Minibinder substitutions against a Rhodococcus S4 domain protein

The target is the RNA-binding S4 domain-containing protein from Rhodococcus.

Target sequence: MEALVRDSLFGFLQESGLAGSGGEAAALLMEGLVRVDHRRVRSPRTPLRVGDVVSVAGTRSMAVFGVSPGGVRPVL

Starting binder sequence: SVDELFEEIVRRMARAMREVAREPRPLSRREIEEIARRHLERAIGAFEELARRGYRVRITIRVGEPPYVNSGGRGVRPFVAEIELIPA

Predicted structure:
Amino acid sequence: MEALVRDSLFGFLQESGLAGSGGEAAALLMEGLVRVDHRRVRSPRTPLRVGDVVSVAGTRSMAVFGVSPGGVRPVL
Amino acid sequence: SVDELFEEIVRRMARAMREVAREPRPLSRREIEEIARRHLERAIGAFEELARRGYRVRITIRVGEPPYVNSGGRGVRPFVAEIELIPA
């Protein structure tokens, strides 16, 4: 099991810019417009795995989830 | 098709993100971008064909906030690679 991010789809939609707000993210999910790896998902708590591709039906923008392993104090 | 070419680029980015996650240490933004570049170079033909068909691809890497905790209790820094297909 690689790293999972709790409640990650809802936050990811906003951080990626696929949704402009939490309200928009919720609406996209309720309307069945969100895809994760080509599968429609409706739960804002859908876990994401590294390399998952999130998209919104009818757009040509996709977001790929990634993580960089690190401690509490990352070195940049 | 345009969509198929775009999806090839997205698949290469997904592979890059998996490589980043396997590194035993935290990576800088620059290091993440270098890994992504290496993977995307394998799809250079897709970029060129999209350009011939009048499309550009914009790729943005964003480092997420706040930090998340993985299944082992360790902190991770999430990030996203947003990939947009733009008519030229």

Nothing here is measured in the lab: the structures and the effect of each substitution are computed predictions.

Step 1. A81V enlarges a residue in binder strand 3 whose backbone hydrogen-bonds to that of target V64. It seems from the prediction that the A81V variant binds about as strongly as the starting design. V81 makes the same bond, probably because valine suits a strand and the contact needs only main-chain atoms. The starting design remains the template, the best design so far and the basis for the next step.

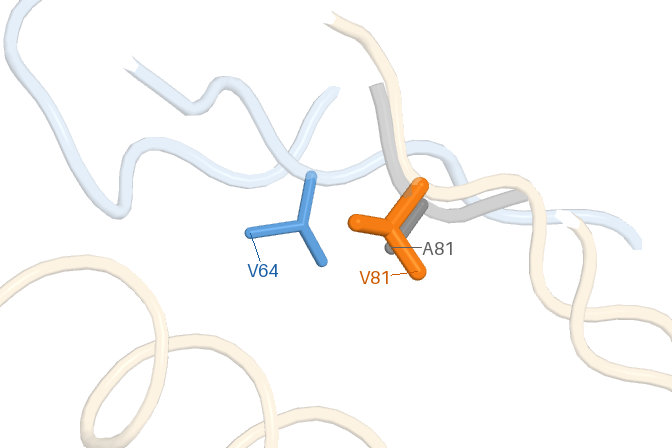
A81V beside target V64, with the old side chain in gray, the new one in orange and the target in blue. These views use one predicted model apiece and draw its polar contacts as dashes; the discussion ignores those that don't recur across predictions.

Step 2. I83K puts a charge in strand 3, where binder I83 pairs with the backbone of target M62. Were the binder to take on I83K, the predicted result would be a large loss of binding. The variant cannot be placed reliably on the target, so its contacts are unknown. Lysine may be costly to bury where the nonpolar isoleucine sits. The template keeps I83.

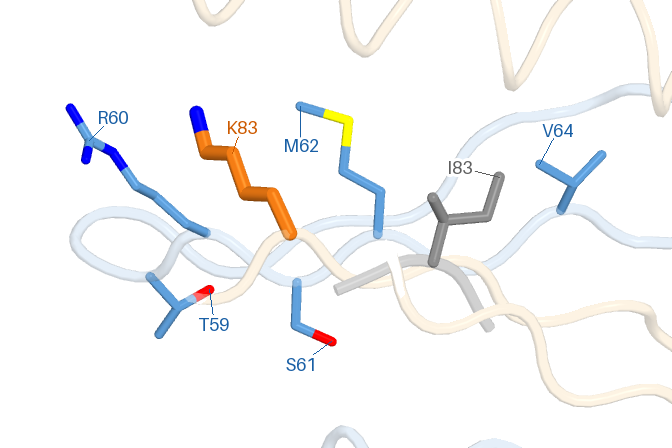
I83K laid onto the template's pose, with target T59, R60, S61, M62 and V64.

Step 3. R18K exchanges one basic residue for another in helix 1, where binder R18 rests against target V50. Adding R18K should leave predicted binding much the same. K18 only grazes target V50 and G51, which suggests that the closer packing of arginine contributes little. R18 stays.

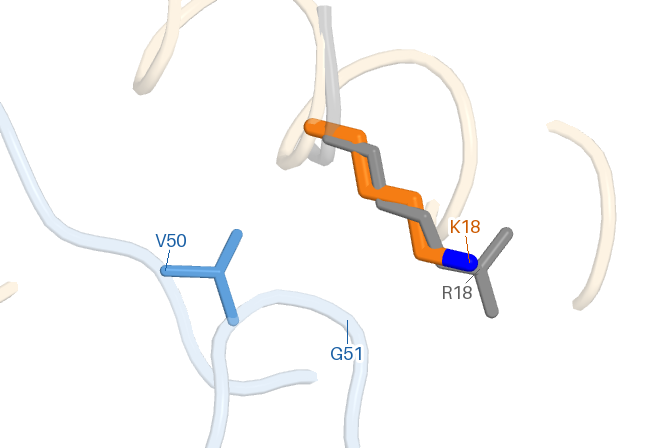
R18K with target V50 and G51.

Step 4. F6N/R62V alters two parts of the binder. F6 in helix 1 lies against target R60 and M62, while R62 in strand 1 makes only glancing contact with target E15 and S16. Our model estimates that F6N/R62V greatly diminishes binding. No dependable arrangement of the complex emerges. Replacing an aromatic ring with a small polar amide plausibly uncovers target M62, but the effects of the two substitutions cannot be separated. Neither is kept.

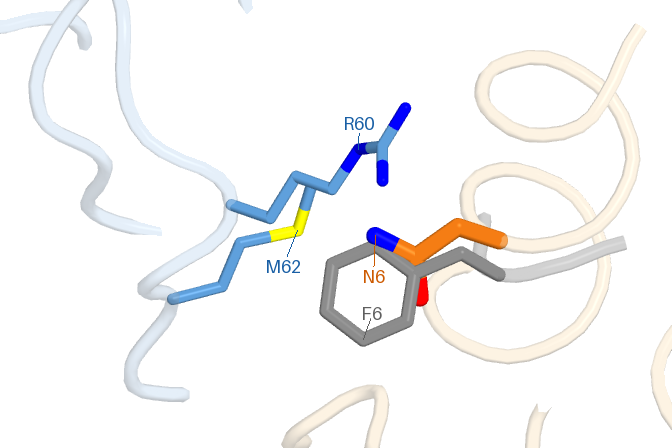
F6N with target R60 and M62.

Step 5. A14L adds bulk to helix 1, where binder A14 sits against target G51. The A14L change is predicted to hurt binding severely. The binder's position on the target becomes uncertain. An alanine facing a glycine lets two backbones approach closely, so the likely problem is that leucine has no room. The template retains A14.

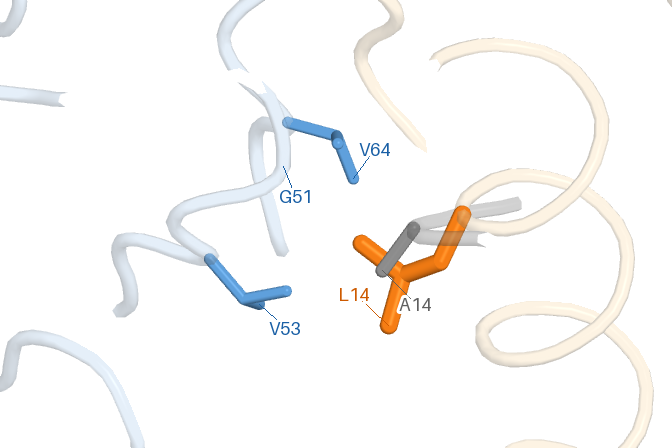
A14L with target G51, V53 and V64.

Step 6. I83P returns to the strand 3 residue that shares a backbone hydrogen bond with target M62. Following I83P, the modelled complex shows greatly impaired binding. There is no trustworthy structure from which to read contacts. Proline lacks an amide hydrogen and distorts strands, so it probably disrupts the pairing. Taken with I83K, this suggests a need for a residue that is both nonpolar and comfortable in a strand. I83P is dropped.

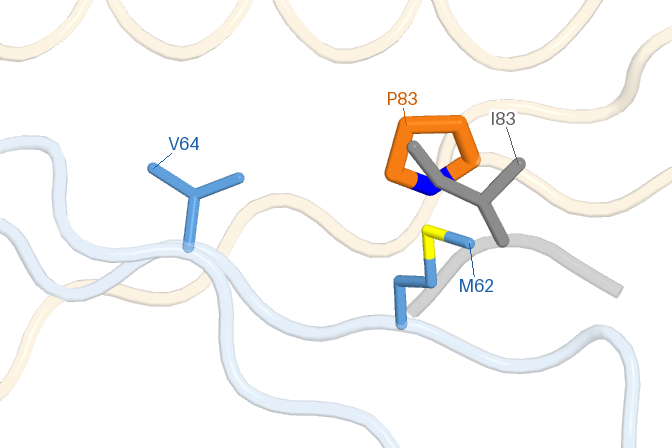
I83P with target M62 and V64.

Step 7. R77E/E84R reverses two charges in strand 3. Binder R77 pairs with the backbone of target S68, and binder E84 lightly brushes target R60 and S61. The R77E/E84R variant seems, by computation, to bind about as strongly as the template. E77 keeps the backbone bond and adds a salt bridge to target R73, while R84 stays marginal. Elsewhere, binder P26 gains contact with target G71 and binder Y68 leaves target V5. The gains and losses may cancel, or each may be minor. The template is unchanged.

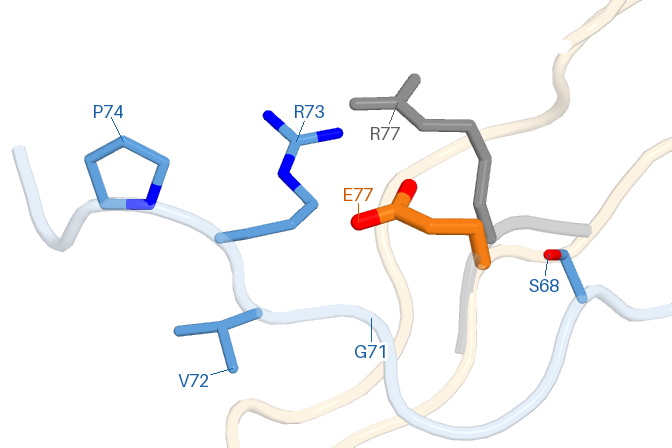
R77E with target S68, G71, V72, R73 and P74.

Step 8. V80F places a ring in strand 3, where binder V80 nestles against target F12, S16 and A63. Were the binder to take on V80F, the expected result would be no real change in binding. F80 contacts F12, E15 and S16 on the target helix, trading A63 for E15. This site apparently has room for a larger hydrophobic group without rewarding it. V80 stays.

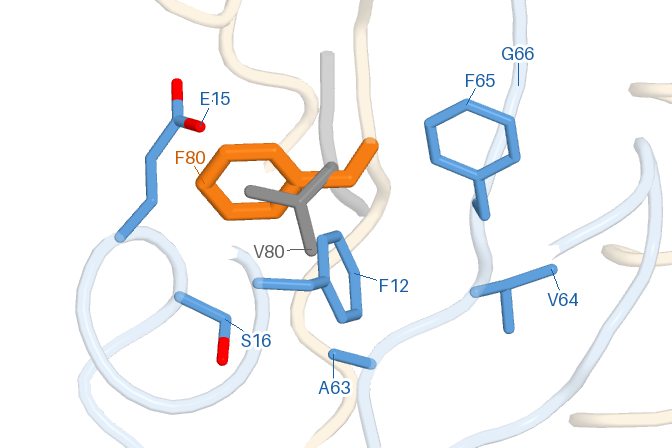
V80F with target F12, E15, S16 and A63 through G66.

Step 9. E82K reverses a charge in strand 3, where binder E82 only skims target S16, S61, M62 and A63. Adding E82K should make binding tighter, according to the prediction. K82 skims the same residues plus target G17, and binder Y68 loses its contact with target V5. These contacts do not explain the gain. Possibly this uncharged patch accepts the long hydrocarbon stem of lysine more readily than a carboxylate. The E82K variant becomes the template.

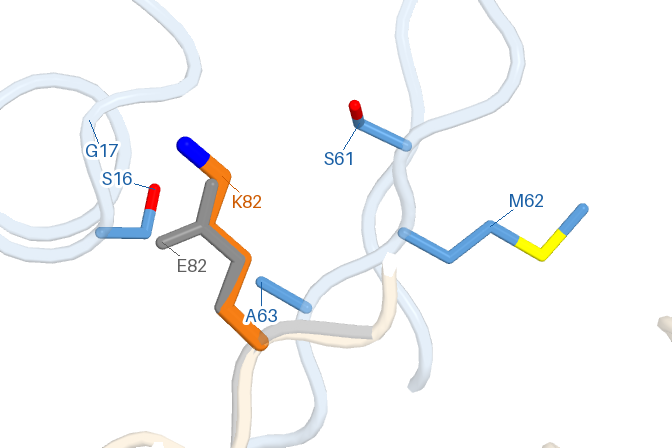
E82K with target S16, G17, S61, M62 and A63.

Step 10. V69M lengthens a residue in binder strand 2 that scarcely reaches target L4. Our model estimates that V69M does not appreciably change binding. M69 now lies against target R73. A contact between two flexible side chains near the end of the target sequence may be too loose to add much. The substitution is not carried forward.

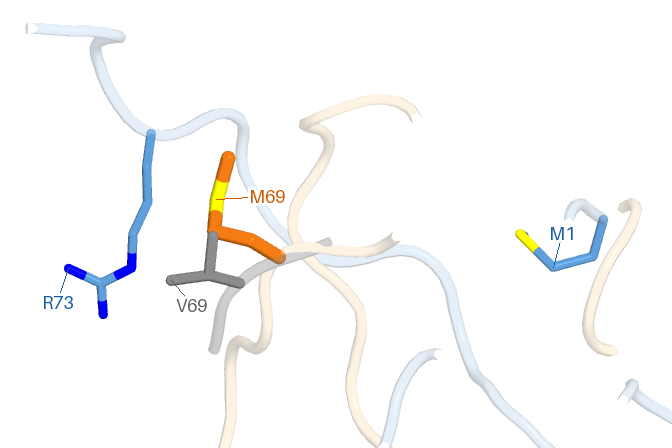
V69M with target M1 and R73.

Step 11. L85Q makes a strand 3 residue polar. Binder L85 both pairs with the backbone of target R60 and packs against that residue. The L85Q change is computed to hurt binding. Q85 retains both contacts, but the hydrogen bond from binder Y55 to target R60 disappears. Leucine may support the arginine's hydrocarbon stem better than glutamine does, holding it in position for the tyrosine. The template keeps L85.

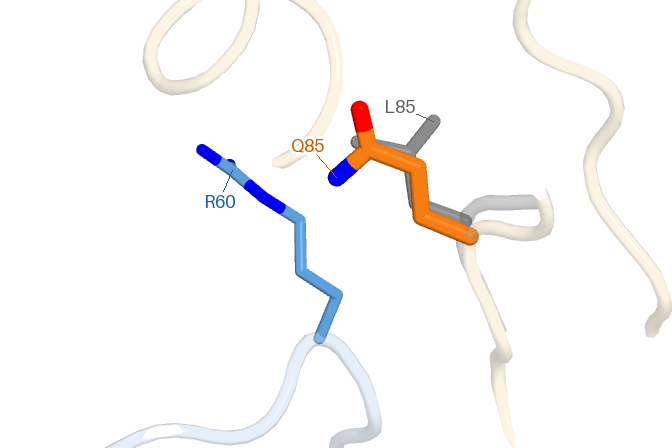
L85Q with target R60.

Step 12. F79V shrinks a strand 3 residue that pairs with the backbone of target G66 and lies over target G66 and V67. Following F79V, the complex shows improved predicted binding. V79 preserves these contacts and also meets target S68. Valine's branched side chain favors an extended backbone, and its smaller size may let the two strands settle together more easily. F79V joins E82K in the template.

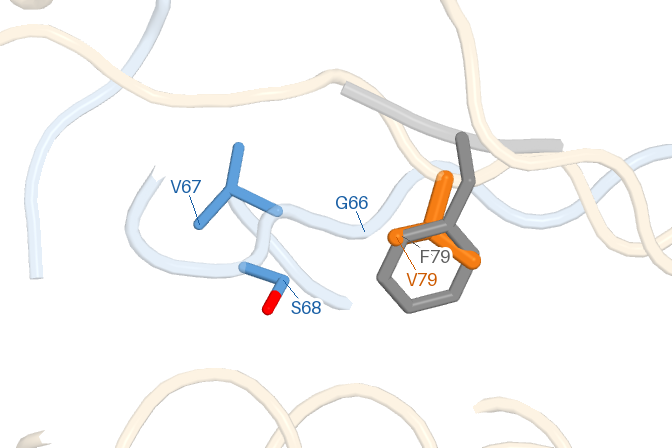
F79V with target G66, V67 and S68.

Step 13. G75L adds a side chain early in strand 3, where binder G75 hydrogen-bonds to target G70 through the backbone. It seems that the modelled G75L variant binds about as strongly as the template. L75 holds that bond and leans on target G70 and R73, while binder P26 picks up target G71. The added packing is against a target loop and may be too exposed to matter. G75 stays.

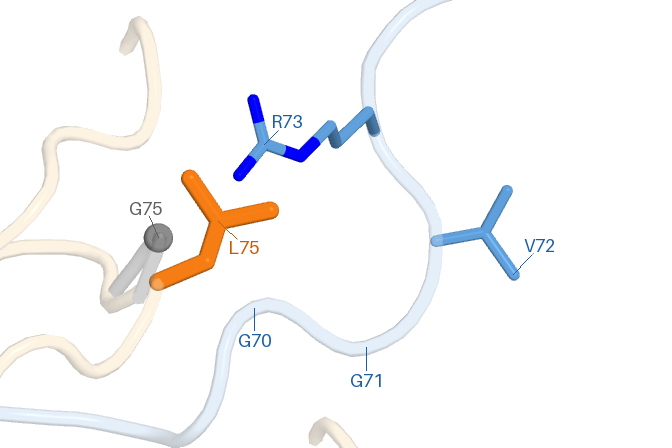
G75L with target G70, G71, V72 and R73.

Step 14. K82L/I83L changes neighbors in strand 3. Binder K82 is in faint contact with target S16, G17 and S61 through A63, and binder I83 pairs with the backbone of target M62. Were the binder to take on K82L/I83L, the result would be a predicted improvement in binding. L82 packs against target L18, and L83 maintains the backbone bond. Binder R18 gains contact with target G51, while binder E7 loses a hydrogen bond to target H38. The new leucine-to-leucine contact is a plausible source of the gain, and L83 preserves the nonpolar, strand-compatible character of its position, but neither substitution is tested alone. Both enter the template.

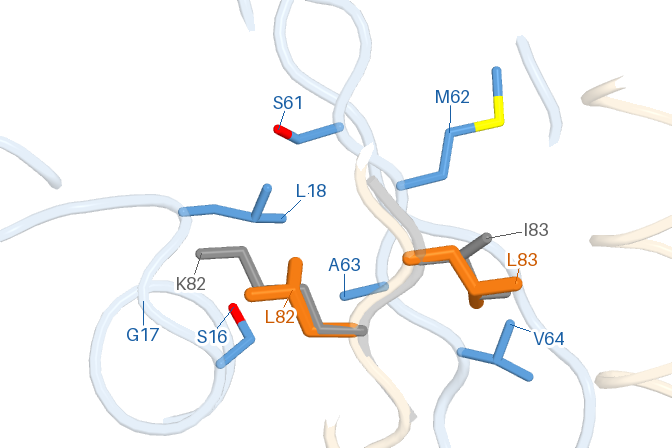
K82L/I83L with target S16, G17, L18 and S61 through V64.

Step 15. V20L extends a residue in binder helix 1 that just reaches target V67 and S68. Adding V20L is expected to make binding little different. L20 rests more fully on target V67, but binder R18 loses its packing against target V50, and binder L27 loses its backbone hydrogen bond to target S68. The local gain may be offset by these losses. The template keeps V20.

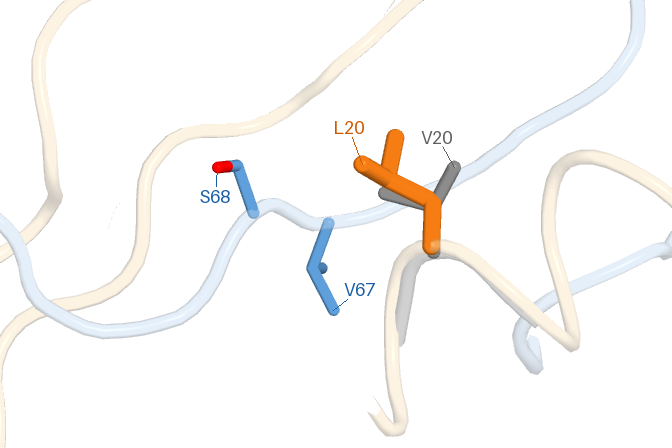
V20L with target V67 and S68.

Step 16. P67F replaces a proline in a binder loop that has no consistent contact with the target. Our model estimates that P67F leaves binding essentially unchanged. F67 reaches target L4, and new backbone hydrogen bonds join binder G73 to target R73 and binder G75 to target G71. Binder P26 comes away from target G70. The extra contacts bring no evident benefit, perhaps because the loop is less rigid without proline. P67F is not kept.

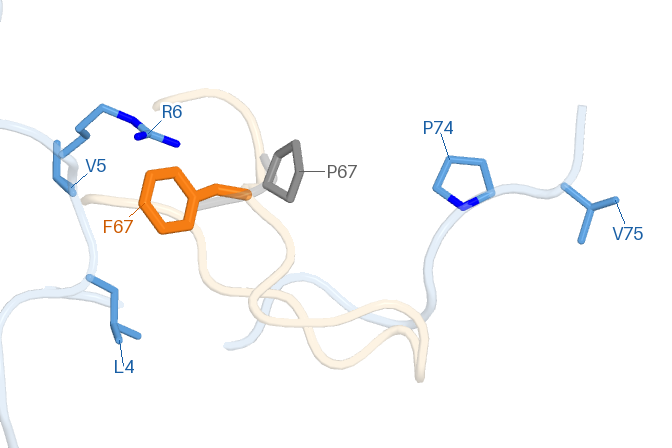
P67F with target L4, V5, R6, P74 and V75.

The best design overall is the template from step 14, which carries F79V/E82L/I83L relative to the start. Its predicted binding is far better than that of the starting design, and its interface is modelled with confidence.

Final binder sequence: SVDELFEEIVRRMARAMREVAREPRPLSRREIEEIARRHLERAIGAFEELARRGYRVRITIRVGEPPYVNSGGRGVRPVVALLELIPA

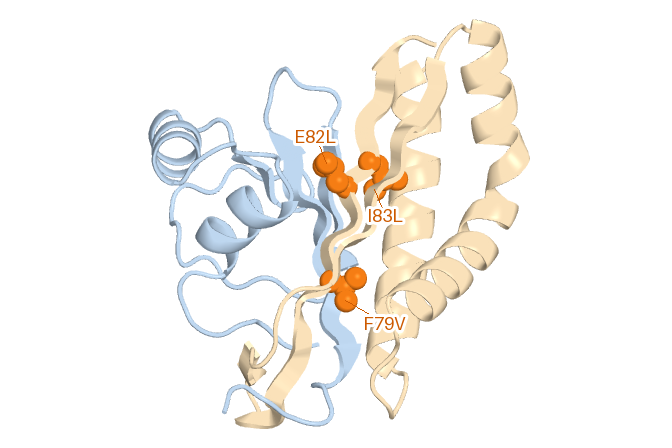
The final complex, with the target in pale blue, the binder in pale orange and the side chains of F79V/E82L/I83L as orange spheres.

The predictions favor a binder that lays a strand along target R60 through G70. Binder G75, R77, V79, A81, L83 and L85 make backbone hydrogen bonds to target G70, S68, G66, V64, M62 and R60, respectively. Moderately sized nonpolar side chains suit much of this strand: valine over phenylalanine at 79, leucine or isoleucine at 83, and leucine over glutamine at 85. Binder position 80 accepts valine or phenylalanine against target F12 and S16. At binder position 82, lysine is preferred to glutamate, and the best design has a leucine, introduced together with L83, that reaches target L18.

Binder helix 1 supplies a second contact surface, with F6 and V10 on target M62, M13 and M17 on target V64, and a small A14 against target G51. Binder D3 and Y55 add polar contacts to target R60. The predictions argue against leucine's bulk at binder position 14, lysine or proline at 83, glutamine at 85, and the F6N/R62V pair. Larger hydrophobic residues at binder positions 20, 67, 69 and 75 make new contacts but bring no clear gain in predicted binding.